Substitutions in a nanobody against mouse Stard4

The nanobody covered a patch of mouse StAR-related lipid transfer protein 4 (Stard4) made up of the N-terminal helix, several neighbouring strands and the loops around them. None of these binders was made or assayed, and all structures and binding effects were computed.

Target sequence: ASISTKLQNTLIQYHSIKEDEWRVAKKVKDVTVWRKPSEEFNGYLYKAQGVMDDVVNNVIDHIRPGPWRLDWDRLMTSLDVLEHFEENCCVMRYTTAGQLLNIISPREFVDFSYTVGYEEGLLSCGVSVEWSETRPEFVRGYNHPCGWFCVPLKDSPSQSLLTGYIQTDLRGMIPQSAVDTAMASTLANFYSDLRKGLR

Starting nanobody: QVQLVESGGGLVQAGGSLRLSCAASGFRFSSYAMGWYRQAPGKQRELVAAITSSGSTTYGDFVKGRFTISRGNAKNTVYLQMNSLSVEDTAVYYCARGFTFKWGNTYEVYFDYWGQGTQVTVSS

Modelled complex:
């Protein structure tokens, strides 16, 4: 089986996790962020959900590796495609800005990315790969299986429901309270920044 | 352009040894996993050995300690030392490049490029 299939199946499994296993971590307007302990590392698997005022294809095109991601995502500071396999999958290297007055210093990730159909919408998912090349200005983080489901909103075809699953090992020496704050806030801000980028 | 060029194949008597080499270019060799596959006539391609970017190794069950995979990152080359060869080892041997992923406590390698192969023939 391909890595794409294994990654897709893992995200579908997360999307099937029962409601009572999740604990609310943050609510901002119509966006809810939940979390549960991760089975992949000593940390949390976060779930976020909210409605986007755009169609599935455009929403996912702004999230997946591509020309628009750096225009709207104020956390992401660079994105390089290292390997193209097919139109819908690649290996990329990206960096993030410092957070919480640089308590979380800039990070670098090297991720496999795969986008595929899901029901009437799309799933864009990823996972980090081992990559020996590092740069001293960044701490190398690791994304455990993660992704974004985007499906049309049932009674409003110009809108879509965007659900994300994120479990990021930021590495380094960061107080746990800072990690928890940063993850929940980052997911809530993701939605507000994306909404601005879609306009 | 990614290239994987195998060498070191040939004819060898049963019980003998061969060392295969695979010269790699066009990519950042040290960051990738590498491996060897083989395919005998009428059979499916099967994994012989894999080595991660960090140096961890995995072998096919039929190897039974006879083969050793290694890598020289300074020379962008992966090797397969083959000892105690038997007629059943006759096959085309392919070098492969891939990525290493962690799933829980397990490391898995997924290959995305293969070389053209080198013939190994073991005579009785």
């Amino acid at each position: 089986a391909s890595i794409s299939t294994k990654l897709q199946n893992t995200l579908i499994q997360y999307h099937s996790i029962k409601e009572d296993e999740w604990r609310v971590a943050k609510k901002v307007k119509d966006v809810t962020v939940w979390r549960k302990p991760s089975e992949e590392f000593n940390g949390y698997l976060y779930k976020a959900q909210g409605v986007m005022d755009d169609v599935v294809n455009n929403v996912i095109d702004h999230i997946r590796p591509g020309p628009w991601r750096l225009d709207w995502d104020r956390l992401m500071t660079s994105l390089d495609v290292l390997e193209h396999f097919e139109e819908n999958c690649c290996v990329m290297r990206y960096t993030t800005a410092g957070q919480l007055l640089n308590i979380i210093s800039p990070r670098e990730f090297v991720d496999f990315s795969y986008t595929v159909g899901y029901e009437e919408g799309l799933l864009s998912c990823g996972v980090s790969v081992e990559w020996s090349e590092t740069r001293p200005e960044f701490v190398r983080g690791y994304n455990h299986p993660c992704g974004w489901f985007c499906v049309p909103l049932k009674d409003s075809p110009s809108q879509s429901l965007l659900t994300g699953y994120i479990q990021t090992d930021l590495r380094g020496m960061i107080p746990q309270s800072a990690v928890d704050t940063a993850m929940a806030s980052t997911l809530a801000n993701f939605y507000s920044d994306l909404r601005k980028g879609l306009r | 352009q990614v290239q994987l060029v195998e060498s070191g194949g040939g004819l060898v008597q049963a019980g003998g040894s061969l060392r295969l080499s695979c010269a790699a270019s066009g990519f950042r060799f040290s960051s990738y996993a590498m491996g060897w596959y083989r395919q005998a006539p009428g059979k499916q391609r099967e994994l012989v050995a894999a080595i991660t970017s960090s140096g961890s190794t995995t072998y096919g069950d039929f190897v039974k300690g006879r083969f050793t995979i290694s890598r020289g990152n300074a020379k962008n080359t992966v090797y397969l030392q083959m000892n105690s060869l038997s007629v059943e080892d006759t096959a085309v041997y392919y070098c492969a490049r891939g990525f290493t992923f962690k799933w829980g406590n397990t490391y898995e390698v997924y290959f995305d490029y293969w070389g053209q192969g080198t013939q190994v023939t073991v005579s009785s």

Residues were numbered sequentially along each chain, not by an antibody scheme. Each mutant was built on the baseline, the best design up to that point, and compared with it.

1. The binder with K102R and N105S was predicted to underperform the starting design, which remained the baseline. In CDR3, Arg102 lay against target Tyr142 and hydrogen-bonded to it through the backbone, just as lysine had. Neither residue at binder position 105 made lasting contact, so the contacts left the decline unexplained.

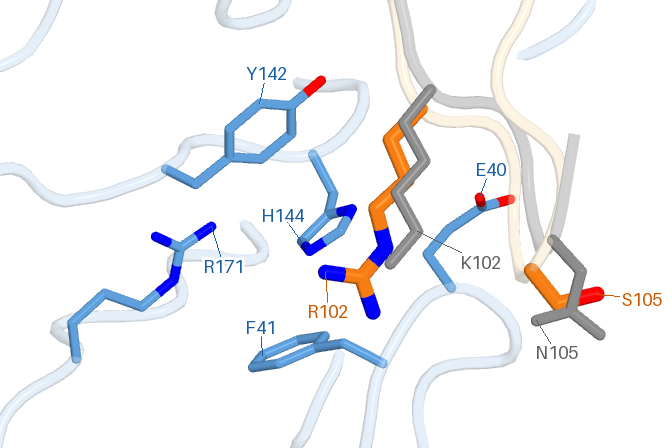
K102R and N105S near target Glu40, Tyr142, His144 and Arg171, with old side chains gray, new ones orange and target residues blue. In every panel, a dashed line is a polar contact in that particular model; the text counts only contacts that most of the models share.

2. With S31D and N105S in place, predicted binding was slightly stronger, and both were kept. In CDR1, Ser31 had touched target Trp131 and hydrogen-bonded to Ser132. Aspartate added bonds to the backbone of target Ser132 and Glu133. These may have outweighed its closeness to the negative Glu133 and the loss of that residue's salt bridge with binder Arg28.

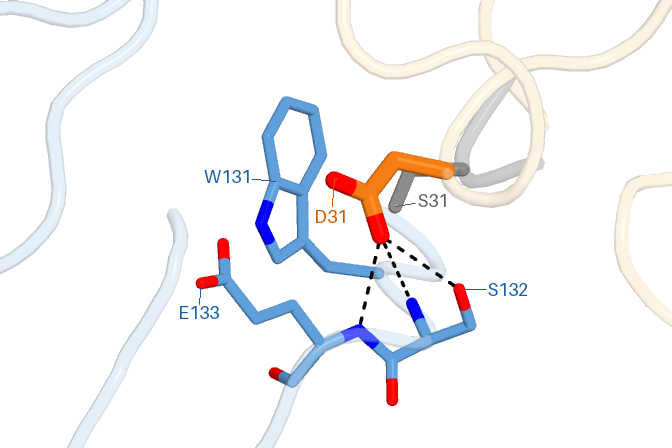
S31D beside target Trp131, Ser132 and Glu133.

3. Consider D31S with Y110W, which worsened computed binding and was dropped. Returning to serine gave up the bonds to the target backbone. In CDR3, Tyr110 had rested on target Ser2 and Ile3, whereas tryptophan rested on Ile3 and Phe85. Either change could have been responsible.

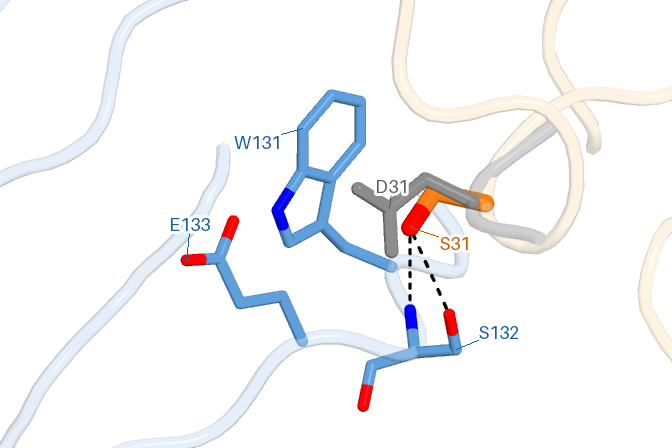
D31S beside target Trp131, Ser132 and Glu133.

4. Under D31N and K102V, the modelled interface became slightly stronger, giving a new baseline. Asn31 kept aspartate's hydrogen bonds and added another to target Glu133, which regained its salt bridge with binder Arg28. A neutral amide plausibly suited this acidic loop better, though Val102 also gained packing against target Tyr142 and may have contributed.

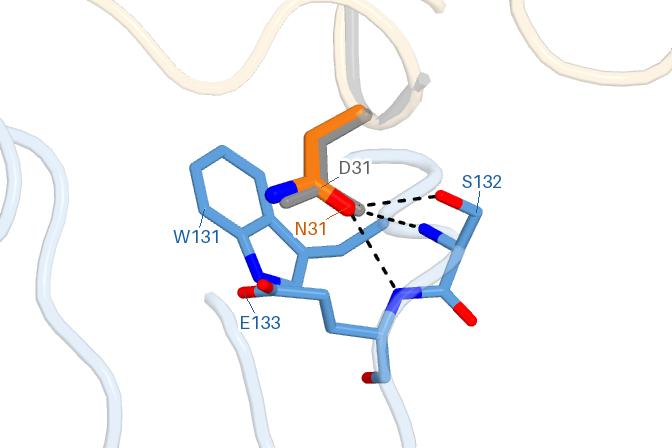
D31N beside target Trp131, Ser132 and Glu133.

5. For V102Y, G104K and S105G, the prediction was that binding went down, so the baseline stood. The binder's backbone bonds from position 102 to target Tyr142 and from 104 to target Glu40 survived, but binder Trp103 lost touch with target Thr10. Removing one glycine and introducing another might have altered the preferred shape of CDR3.

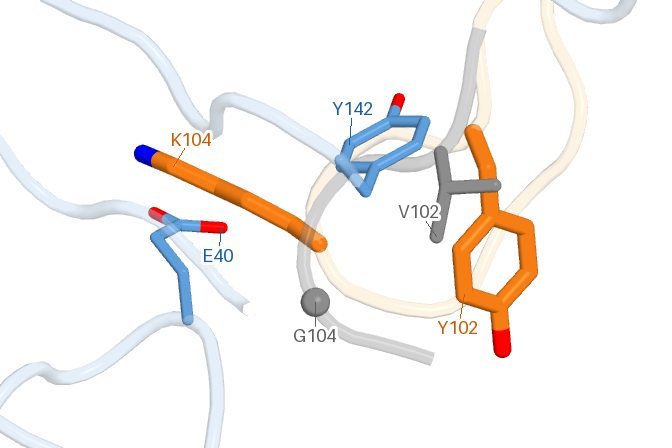
V102Y and G104K near target Glu40 and Tyr142.

6. The binder with V102E was predicted to outbind the baseline slightly, and replaced it. Glutamate preserved valine's contacts with target Tyr142, reached His144 and formed a salt bridge with Arg171. Binder Thr100 also gained a hydrogen bond to target Glu130. This lone substitution accounted for the gain, perhaps because a longer polar side chain fitted these polar surroundings.

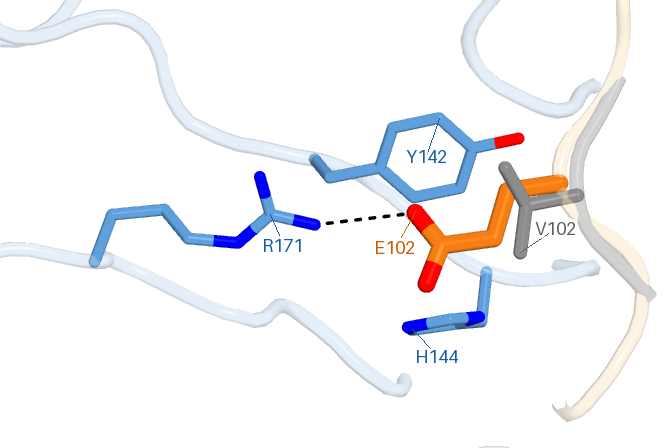
V102E among target Tyr142, His144 and Arg171.

7. With T100I and W103Q in place, predicted binding was far weaker, and both were discarded. The mutant could not be placed reliably on the target, leaving its contacts unknown. In the baseline, Thr100 had hydrogen-bonded to target Glu130, and Trp103 had covered target Ile3, Lys6 and Pro145. Losing the hydroxyl, the large aromatic ring or both probably undermined the hold of CDR3.

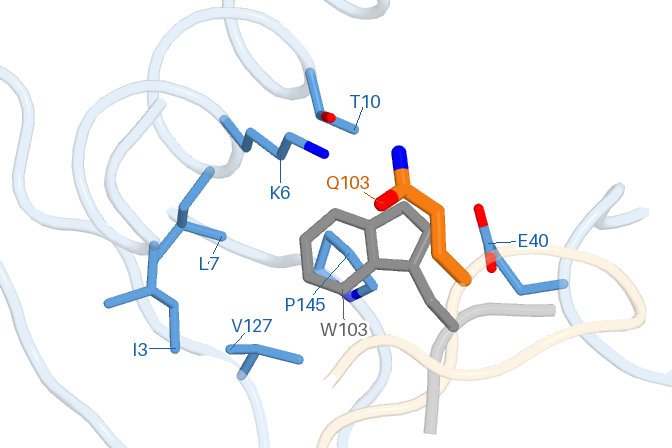
W103Q near target Ile3, Lys6, Leu7, Thr10 and Pro145.

8. Consider S53N with E102Y, which slightly worsened computed binding and was not kept. In CDR2, Ser53 had hydrogen-bonded to target Glu130, while asparagine bonded to that residue's backbone and to Ser132. Tyr102 leaned on target Glu130 and Tyr142 but gave up His144 and the Arg171 salt bridge. Binder Asn31 and Thr100 each lost a hydrogen bond.

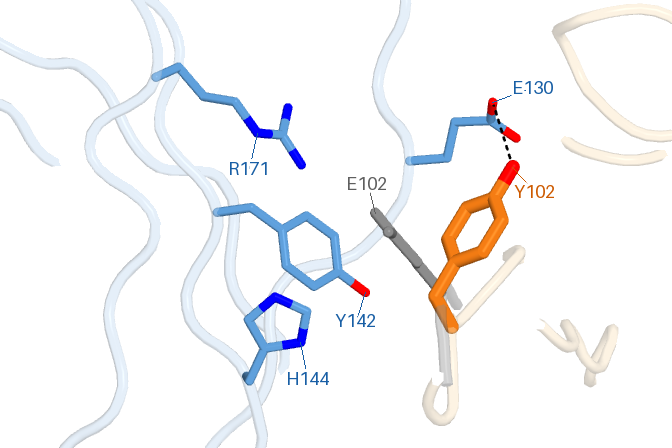
E102Y among target Glu130, Tyr142, His144 and Arg171.

9. Under S30T and N31L, the modelled interface became far weaker, and the baseline stayed. Ser30 had bonded through its backbone to target Ser132, which threonine only grazed. Leu31 still touched target Trp131 and Glu133, but its hydrocarbon side chain could make none of asparagine's hydrogen bonds. CDR2 also lost bonds to target Glu130. The breakdown of this polar network was the likely cause.

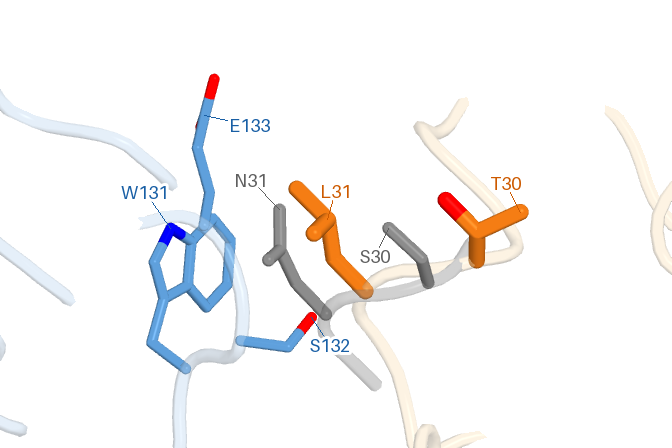
S30T and N31L beside target Trp131, Ser132 and Glu133.

10. For S53N and E102Q, the prediction was that binding went slightly up, and both were carried forward. Asn53 exchanged serine's bonds to target Glu130 for one to Ser132. Gln102 held on to target Tyr142 without reaching His144 or Arg171, so the salt bridge appeared dispensable. Binder Phe99 and Tyr107 gained packing against target Glu83 and Glu130, respectively. Mutant 8 differed only at position 102, indicating that glutamine suited it better than tyrosine.

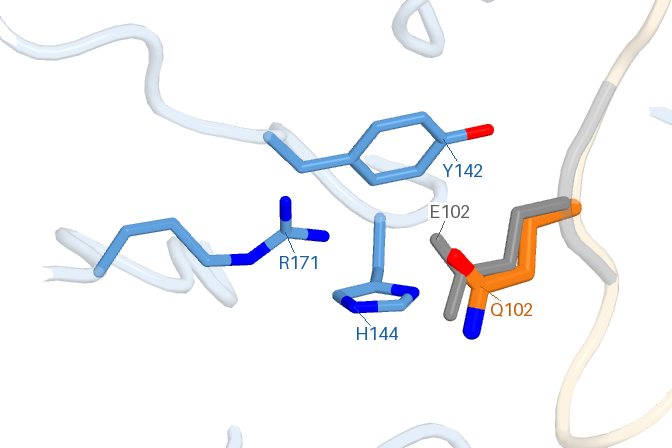
E102Q among target Tyr142, His144 and Arg171.

11. The binder with Q102W and Y107H was predicted to underperform the baseline and was set aside. Trp102 added packing and a hydrogen bond with target Glu130 but stopped lying against Tyr142. His107 lost tyrosine's contact with target Glu130, while binder Trp103 and Tyr110 lost target Thr10 and Ser2, respectively. CDR3 may have shifted to accommodate the pair.

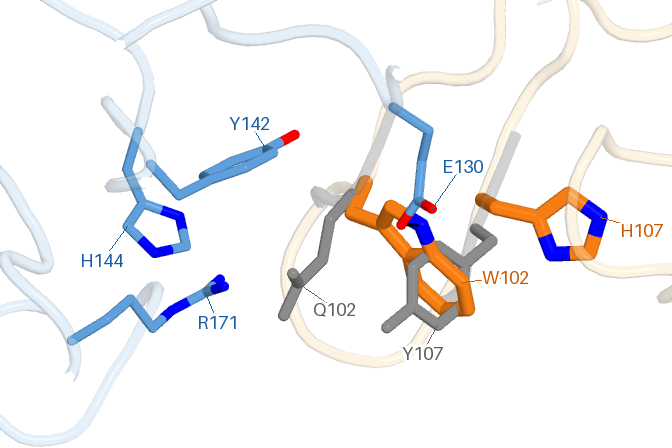
Q102W and Y107H near target Glu130, Tyr142, His144 and Arg171.

12. With W103F in place, predicted binding was about the same, and the baseline kept tryptophan. Phenylalanine retained target Ile3, Lys6 and Pro145 but fell short of Leu7 and Thr10. A smaller aromatic ring therefore seemed sufficient against the helix.

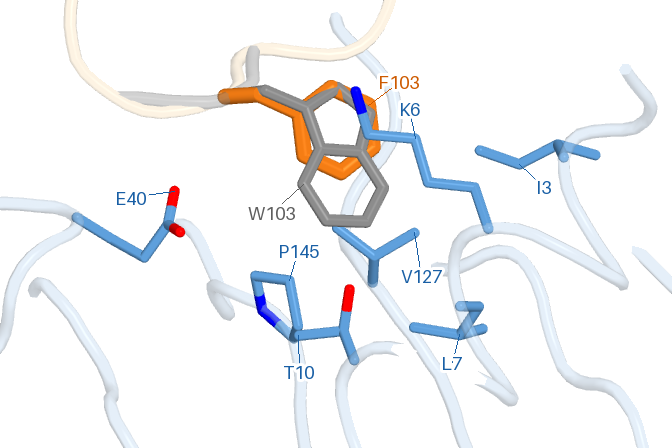
W103F near target Ile3, Lys6, Leu7, Thr10 and Pro145.

13. Consider R28T, S30R and Q102K, which together left computed binding about level and were not adopted. Thr28 lost arginine's salt bridge to target Glu133, while Arg30 came to rest against that residue and kept the backbone bond to target Ser132. Lys102 retained only its backbone bond to target Tyr142. The losses were apparently small or offset.

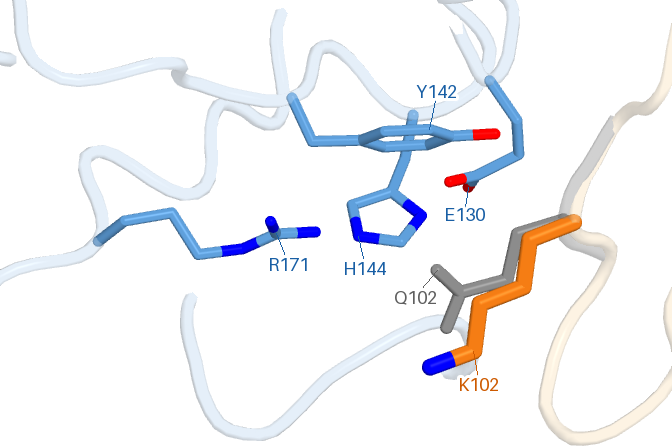
Q102K among target Glu130, Tyr142, His144 and Arg171.

14. Under R28Y, S30R and Q102K, the modelled interface became neither appreciably stronger nor weaker, and the baseline remained. Tyr28 lay against target Glu133 in place of the salt bridge, and binder Arg30 and Lys102 made only their backbone bonds. Since mutant 13 differed only at position 28, threonine and tyrosine seemed interchangeable there.

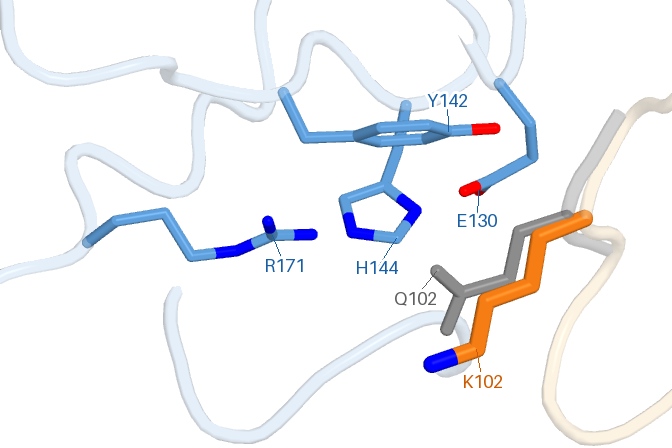
Q102K with target Glu130, Tyr142, His144 and Arg171.

The best design overall was mutant 10, carrying S31N, S53N, K102Q and N105S relative to the start. Its slight gains added up to far better predicted binding.

Final nanobody: QVQLVESGGGLVQAGGSLRLSCAASGFRFSNYAMGWYRQAPGKQRELVAAITNSGSTTYGDFVKGRFTISRGNAKNTVYLQMNSLSVEDTAVYYCARGFTFQWGSTYEVYFDYWGQGTQVTVSS

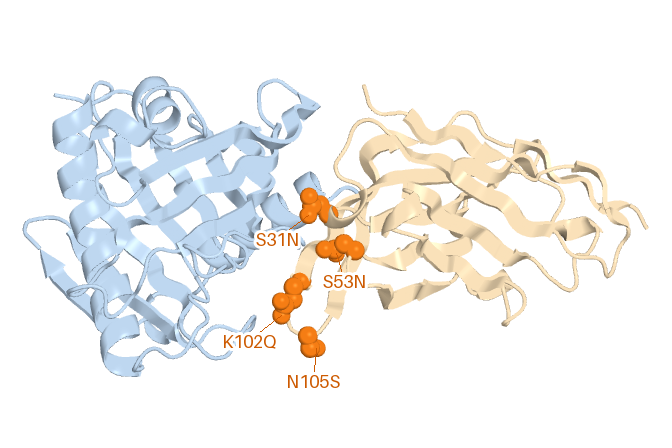
The whole final complex, with the target pale blue, the binder pale orange and side chains that differ from the start as orange spheres.

The predictions favored an aromatic CDR3 over the target's helix and strands. Binder Phe99 covered target Phe85, Val91 and Val129, and binder Phe101 covered target Ile3, Phe112, Val127 and Val129. Salt bridges joined binder Arg97 to target Glu83 and binder Glu108 to target Lys6. These four binder positions were never varied, so their importance was inferred from contacts alone. Position 103 accepted tryptophan or phenylalanine.

Along the target loop from Glu130 to Glu133, the predictions favored hydrogen bonding, supplied by binder Ser30, Asn31, Asn53 and Thr100. Binder position 102 did well with glutamate or glutamine, whereas every mutant with arginine, tyrosine or tryptophan there fared worse, always alongside other substitutions. The clearest combinations to avoid were S30T with N31L, which stripped hydrogen bonds from the polar loop, and T100I with W103Q, which removed a hydroxyl beside that loop and the aromatic ring against the helix.